Side-chain replacements in a minibinder against mRNA interferase EndoA

Target, mRNA interferase EndoA from Eubacteriales: MIDKDRTVKRGDVYYADLSDRKGSLQKGIRPVVITQSDHLNRSSTTYIGAAITSILKKQDASYHVVLPMIKGLPKKSMVLAEQRWTFDRSELIEYRCTLNENLMKKVKHACDLAERSDIRYRHRRKSVSK

Starting minibinder: SVAALGLGAWLVRSRISPRIAVRIPELIRRARAGDESAREQALWFLLDAVLRSPDPEERLEDIRRVLREEGLEDLLRDIEETLRQQ

The two are predicted to dock like this:
Amino acid sequence: MIDKDRTVKRGDVYYADLSDRKGSLQKGIRPVVITQSDHLNRSSTTYIGAAITSILKKQDASYHVVLPMIKGLPKKSMVLAEQRWTFDRSELIEYRCTLNENLMKKVKHACDLAERSDIRYRHRRKSVSK
Amino acid sequence: SVAALGLGAWLVRSRISPRIAVRIPELIRRARAGDESAREQALWFLLDAVLRSPDPEERLEDIRRVLREEGLEDLLRDIEETLRQQ
């Protein structure tokens, strides 16, 4: 049961309603982890989240994060950083758990990789200038 | 005689969100039809129904009856295995 007055925070996992998403592979109600900053959580009426699945295909993909067993997620699951949506508060149905800081660092990295340009960054050399 | 809709009364005792609970009969029907995503959603919500019930064993017996009647023995085994690991 969700507290409707709960303040949404980065790292929170909610069951979210994706039933109206056109083109989504994952229709219906499913867990999502909130990835936007707490600054935005306080100032925005919308929330960005990444899907979570217990169908563990492509676990080695750089944009997937396999989670440990966590209370609130009754089956072994992974974050799909390539499947992100924006939600109204009313679409966040039920709070499940909050991912710890170490897991959220991995989620951030996976999100960055899912959005990165195919153009590789040059290596920087700090010792060049004399 | 027992359809997925016959789950309604026991869902009240399971403390599952009504927005989730009303989806379960359709999810079971779609899981019967081979919908992998619906099967996954049914798994999560039926696990919640057991884990959040004040009487988990009674809830699990209700779920066994329904899933066996629907021909979803594999889903039932998955639920039971997952519960043993809790």

All structures and all effects on binding described here come from computational prediction, not from laboratory measurement.

1. The first candidate carries R15Q and R23N and is predicted to destabilize the complex greatly. Binder Arg23, in a loop, forms a salt bridge with target Asp17, hydrogen-bonds to Ser19 and rests against Ile29. Asn23 keeps none of this, and nearby binder Arg19 loses its contacts too. Position 15 makes no lasting contact either way, but the two replacements' effects cannot be separated. The starting design remains the incumbent, the best so far.

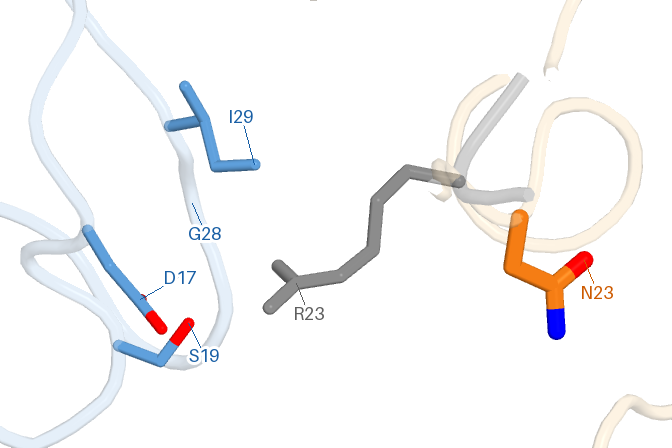
R23N near target Asp17, Ser19 and Ile29, with the old side chain gray, the new one orange and target residues blue. These views use one predicted model apiece and draw its polar contacts as dashes; some don't hold up in repeat predictions, and the text doesn't count them.

2. With S17A and F45L, the candidate underperforms badly in silico. Phe45, on the binder's third helix, lies against target Tyr15 and Ile29, whereas the smaller leucine only grazes Ile29. Binder Ala17 gives up serine's faint contact with the target, and binder Ile20 loses touch with Tyr15. A less well filled hydrophobic patch is a plausible cause, and both replacements are dropped.

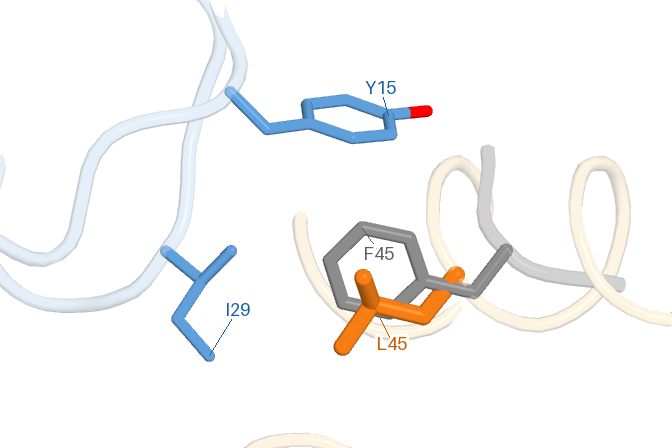
F45L beside target Tyr15 and Ile29.

3. Together, R19Y, Q41H, D48Y and T82M are predicted to be very harmful. No reliable bound arrangement emerges, so only the old contacts can be read. In the incumbent, Gln41 hydrogen-bonds to the backbone of target Lys27 and Ile29, while Asp48 pairs with target Arg96 and hydrogen-bonds to Tyr15. Rings may suit these polar sites poorly, though no single replacement can be blamed. The incumbent stays.

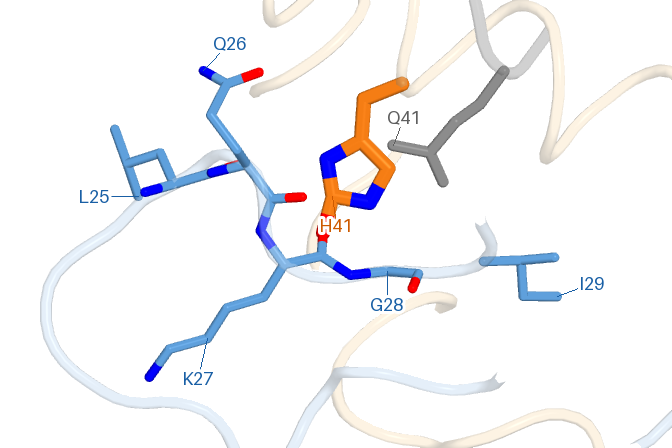
Q41H beside the target stretch from Leu25 to Ile29.

4. The combination of S37N, L43A, L47T and E58R outperforms the incumbent in silico. On the third helix, Ser37 hardly reaches the target, but the longer Asn37 hydrogen-bonds to target Arg30 and the Lys27 backbone. Ala43 and Thr47 preserve the leucines' contacts with target Lys75 and Pro74, respectively, and position 58 stays away from the interface. Binder Trp44 now also packs against Lys75, and binder Thr82 hydrogen-bonds to it, perhaps because the smaller side chains leave room. Credit belongs to the group, and all four are carried forward.

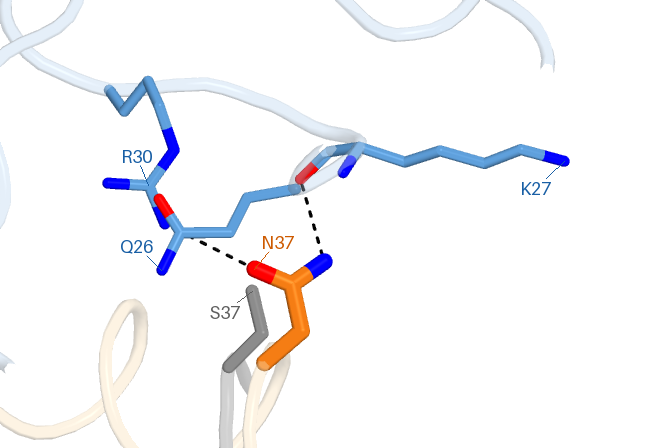
S37N with target Gln26, Lys27 and Arg30.

5. Adding L7F and Q85R is predicted to be harmless, with no real gain. Position 7, on the binder's first helix, has no persistent target contact as leucine or phenylalanine. Gln85, on the fifth helix, only brushes target Met69, and arginine loses that touch. Such peripheral positions seem to matter little here, and the incumbent is retained.

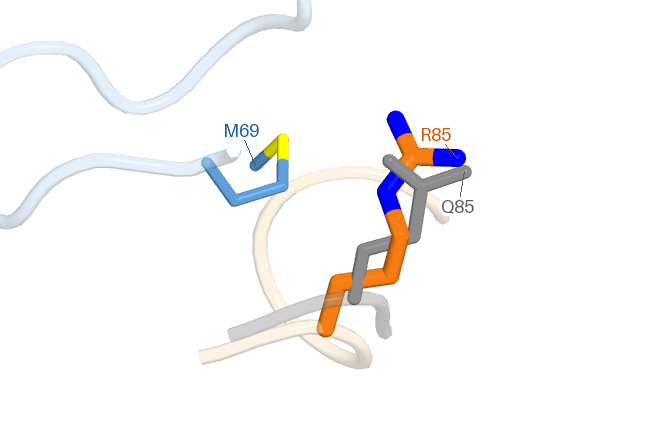
Q85R near target Met69.

6. This candidate combines I20L, A43V, D48E and R52Q, which are predicted to destabilize the complex severely. Leu20 touches the same target residues as isoleucine (Tyr15, Ile29 and Ile93), Val43 still meets Lys75, and Glu48 keeps the salt bridge to Arg96. Neutral Gln52, however, cannot reproduce arginine's salt bridge with target Glu94, and binder Thr82 loses its hydrogen bond to Lys75. These losses may contribute, and nothing is kept.

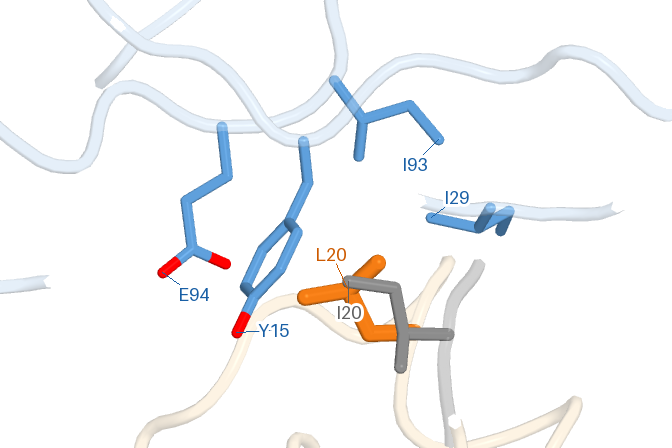
I20L among target Tyr15, Ile29, Ile93 and Glu94.

7. Pairing I20L with A43Q also falls far below the incumbent in silico. Leu20 again keeps isoleucine's partners, and Gln43 still touches target Lys75. Yet binder Trp44 and Thr82 both lose that lysine, while binder Arg39 comes close to its like charge. A longer side chain at 43 may disturb how Lys75 sits, although a cost from leucine's different branching cannot be excluded. The pair is discarded.

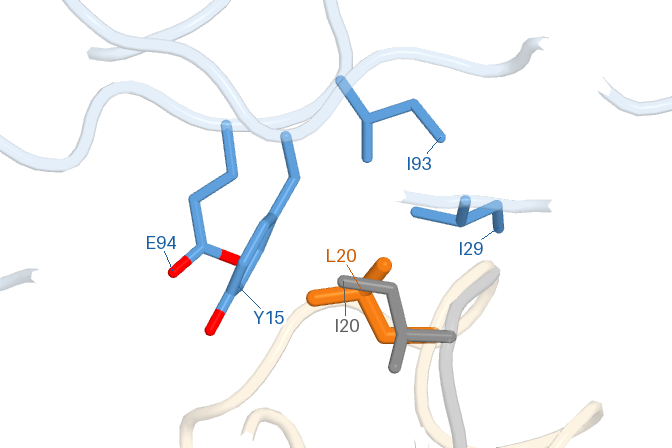
I20L with target Tyr15, Ile29, Ile93 and Glu94 around it.

8. I20M and T82I are predicted to be very harmful, leaving the binder without a dependable placement. Flexible methionine replaces the branched Ile20 that fits against target Tyr15, Ile29 and Ile93. Isoleucine at 82 adds bulk beside target Pro74 and Lys75 and lacks threonine's hydroxyl. Both are nonpolar, so hydrophobicity alone appears insufficient at one or both sites. The incumbent holds.

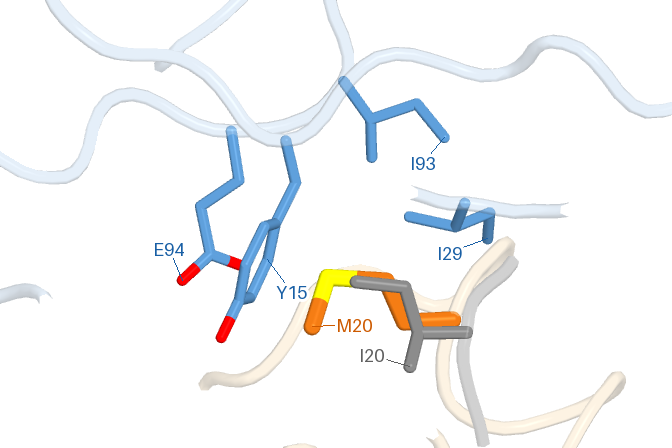
I20M next to target Tyr15, Ile29 and Ile93.

9. A candidate bearing R23N, E40A, Q41V and D48P underperforms by a wide margin in silico, and its docking is uncertain. In the incumbent, Glu40 forms a salt bridge with target Arg30 and hydrogen-bonds to Thr53, Ser54 and the Ile55 backbone. Alanine cannot do this, nor can valine supply Gln41's side-chain hydrogen bonds. Proline removes Asp48's charge and may distort the third helix. The set is rejected.

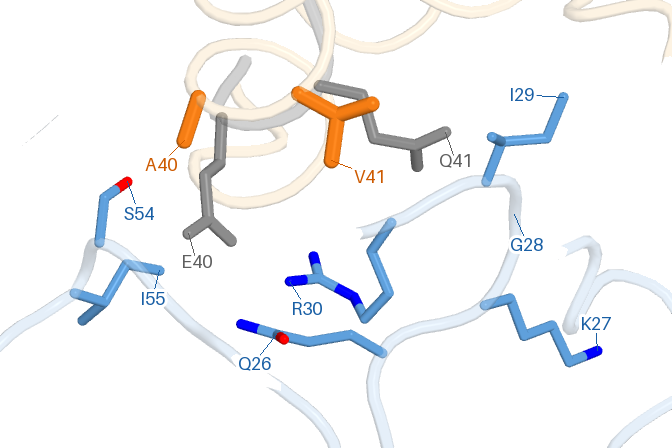
E40A and Q41V overlaid on the incumbent's pose, near target Lys27, Ile29, Arg30 and Ser54.

10. G8P and R19V leave the predicted stability of the complex about the same. Position 8 has no lasting target contact before or after. In the binder's loop, Val19 retains arginine's packing against target Ile93 but loses its hydrogen bond to the Ser90 backbone. Binder Glu40 also drops its bond to the Ile55 backbone. Arginine therefore seems dispensable at 19, but without a gain the incumbent stays.

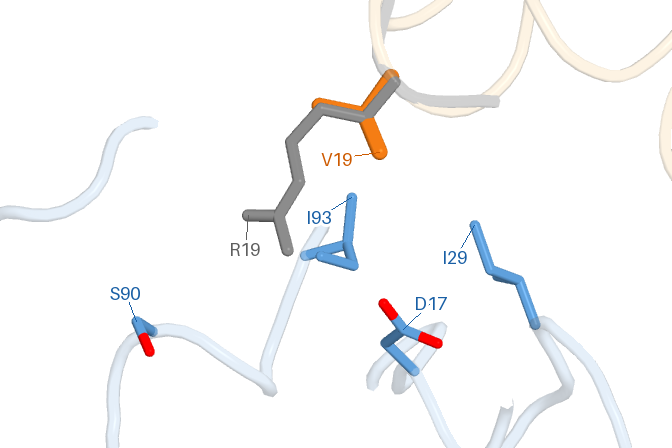
R19V near target Asp17, Ser90 and Ile93.

11. The set R19Q, E40N, Q41F and D48F is predicted to destabilize the complex strongly, with no credible binding geometry. Asn40 is shorter than glutamate and uncharged. Phenylalanine side chains can neither hydrogen-bond to the target backbone, as Gln41 does, nor pair with target Arg96, as Asp48 does. Stripping polar groups from the third helix is the likely problem, and none of the set is adopted.

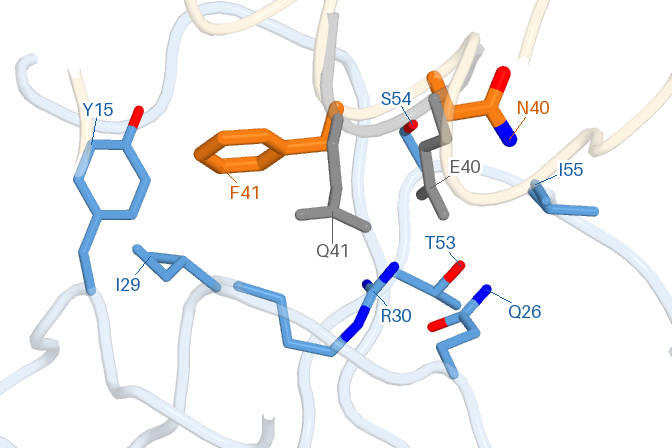
E40N and Q41F superimposed on the incumbent's pose, with target Tyr15, Ile29, Arg30 and Ser54.

12. With A43Y and T82Q, the in silico result is far worse than the incumbent's. Tyr43 still contacts target Lys75, but Gln82 trades threonine's packing and its hydrogen bond to Lys75 for a bond to the Pro74 backbone. Binder Asp78 loses its salt bridge with Lys75, and binder Trp44 exchanges target Leu73 for Arg30. Two larger side chains may crowd this target loop, and both are set aside.

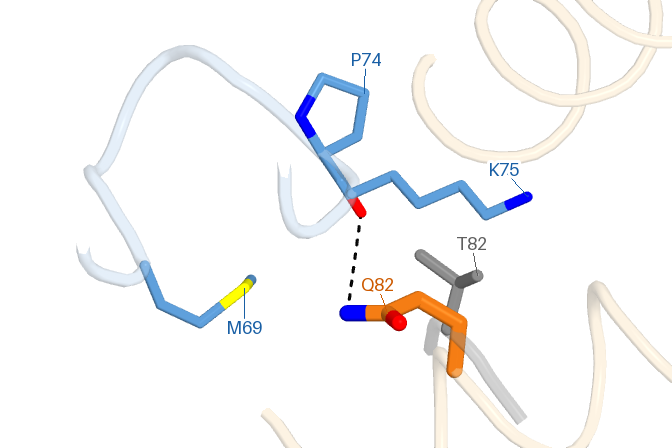
T82Q beside target Met69, Pro74 and Lys75.

13. R19P, R23K, E40R and D48H are jointly predicted to be very harmful, and the binder finds no convincing position. Arg40 would put a positive charge where glutamate pairs with target Arg30, and His48 removes the acid facing target Arg96. Poor charge matching is a reasonable inference, though proline may also reshape the binder's loop. The incumbent is unchanged.

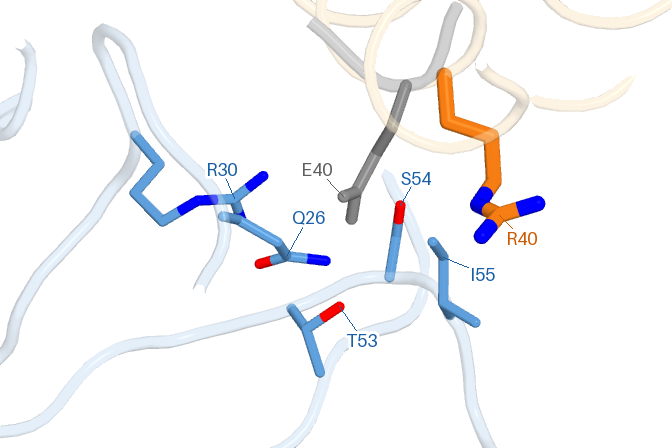
E40R placed on the incumbent's pose, near target Arg30, Thr53, Ser54 and Ile55.

14. Next come R19Q, I20V, R52Y and D78I, which underperform heavily in silico. Gln19 keeps target Ile93 but not the Ser90 backbone bond. The shorter Val20 holds Ile29 while losing Tyr15 and Ile93. Tyr52 and Ile78 forfeit the salt bridges with target Glu94 and Lys75, respectively. New contacts from binder Trp44 and Asp48 apparently cannot offset thinner packing and lost charge pairs, so the incumbent stands.

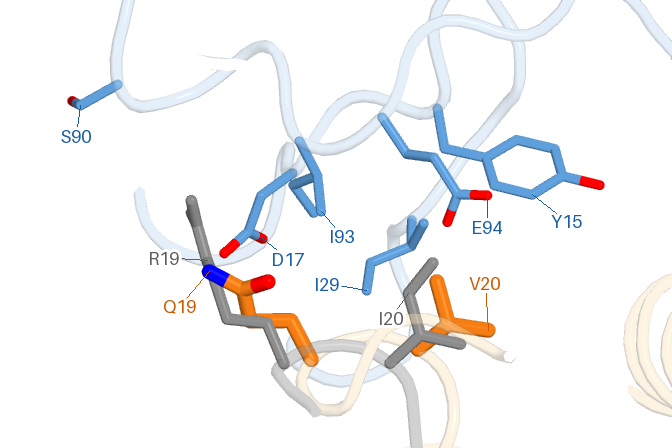
R19Q and I20V with target Tyr15, Ile29, Ser90 and Ile93.

15. Introducing I20R, R23H, Q41R and D48Y is predicted to destabilize the complex sharply, and no trustworthy pose results. Arg20 would bring a charge into the largely nonpolar patch of target Tyr15, Ile29 and Ile93. Arg41 is longer than the glutamine that fits against the target backbone, and Tyr48 offers target Arg96 no countercharge. Any of these could matter, and all four are abandoned.

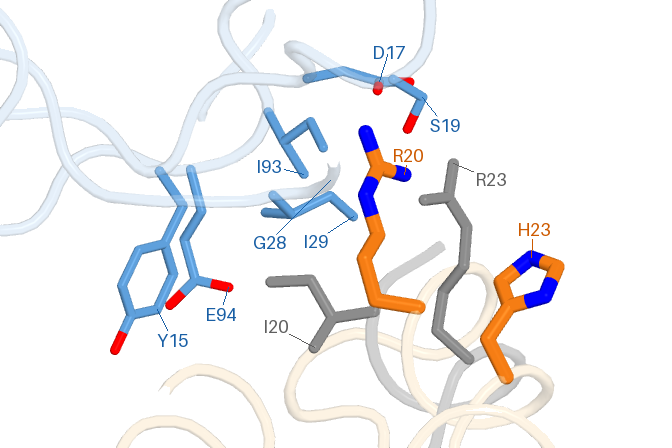
I20R and R23H mapped onto the incumbent's pose, near target Tyr15, Asp17, Ile29 and Ile93.

16. The pair R23D and T82A is predicted to stabilize the complex. Asp23 gives up arginine's contacts with target Asp17, Ser19 and Ile29, and Ala82 only skims target Pro74 and Lys75. Elsewhere, binder Ser17 gains a hydrogen bond to target Glu94, Ile20 packs against Glu94, and Trp44 hydrogen-bonds to Tyr15. Binder Arg19 leaves Ser90 and Ile93, while Glu40 switches its salt bridge from Arg30 to Lys75. The local losses do not explain the gain, which may come from the binder settling differently. Both replacements enter the incumbent.

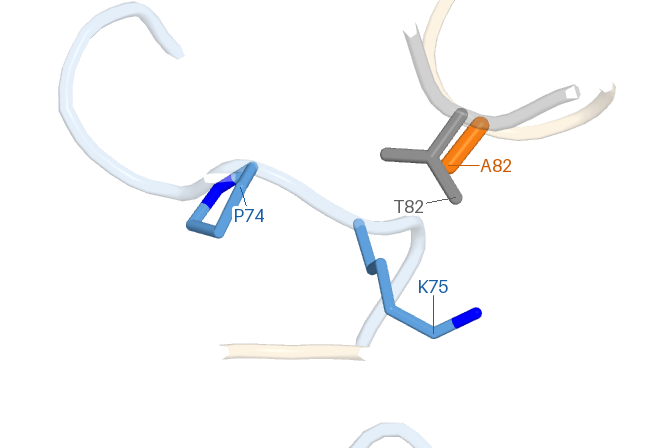
T82A beside target Pro74 and Lys75.

17. The candidate with N37E, E40K, D48G and R52Y is predicted to be very harmful and yields no reliable complex. Glu37 replaces an asparagine now hydrogen-bonded to the target's Leu25 backbone. Lys40 reverses the charge facing target Lys75, while Gly48 and Tyr52 cannot form the salt bridges with Arg96 and Glu94. Losing charge complementarity along the third helix probably contributes, and the incumbent is kept.

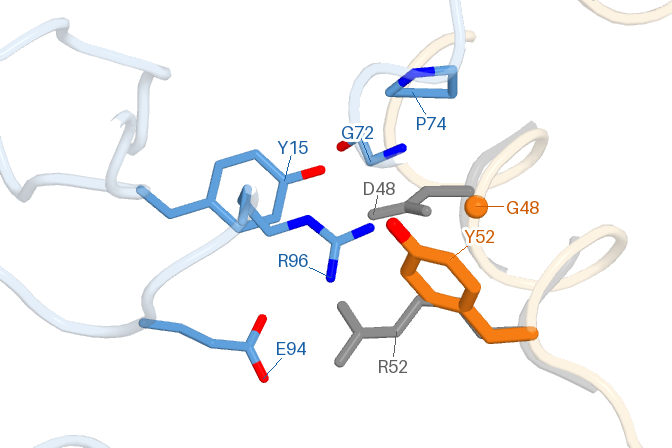
R52Y and D48G laid over the incumbent's pose, with target Tyr15, Pro74, Glu94 and Arg96.

The best design overall is candidate 16, which carries R23D, S37N, L43A, L47T, E58R and T82A. It far outperforms the starting design in silico, and its interface is predicted with confidence.

Final minibinder: SVAALGLGAWLVRSRISPRIAVDIPELIRRARAGDENAREQAAWFLTDAVLRSPDPERRLEDIRRVLREEGLEDLLRDIEEALRQQ

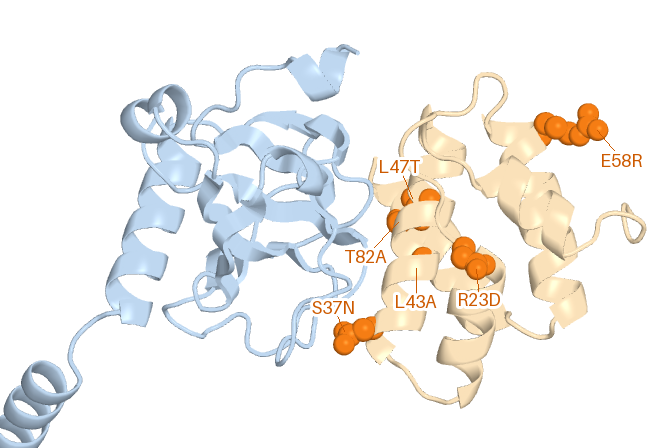
The final complex, with the target pale blue, the binder pale orange and side chains that differ from the start as orange spheres.

Against EndoA, the predictions favor a binder whose third helix combines an aromatic center with well-matched polar groups. Binder Trp44, never replaced, lies against target Tyr15, Pro31, Ser54 and the loop around Pro74. Binder Phe45 and Ile20 cover target Tyr15 and Ile29, and every candidate altering either fares much worse, though always alongside other replacements.

Around this center, the predictions favor acids at binder positions 40 and 78 for target Lys75, aspartate at 48 for Arg96, and arginine at 52 for Glu94. Binder Glu36 adds a salt bridge with target Lys57, and the amides of Asn37 and Gln41 suit the exposed target backbone between Leu25 and Ile29. Small side chains at binder positions 43, 47 and 82 appear to suit target Pro74 and Lys75, while arginine is not required at 19 or 23. The modelled results argue against adding bulk beside Lys75, thinning the packing on Tyr15 and Ile29, and removing or reversing the paired charges of the third helix.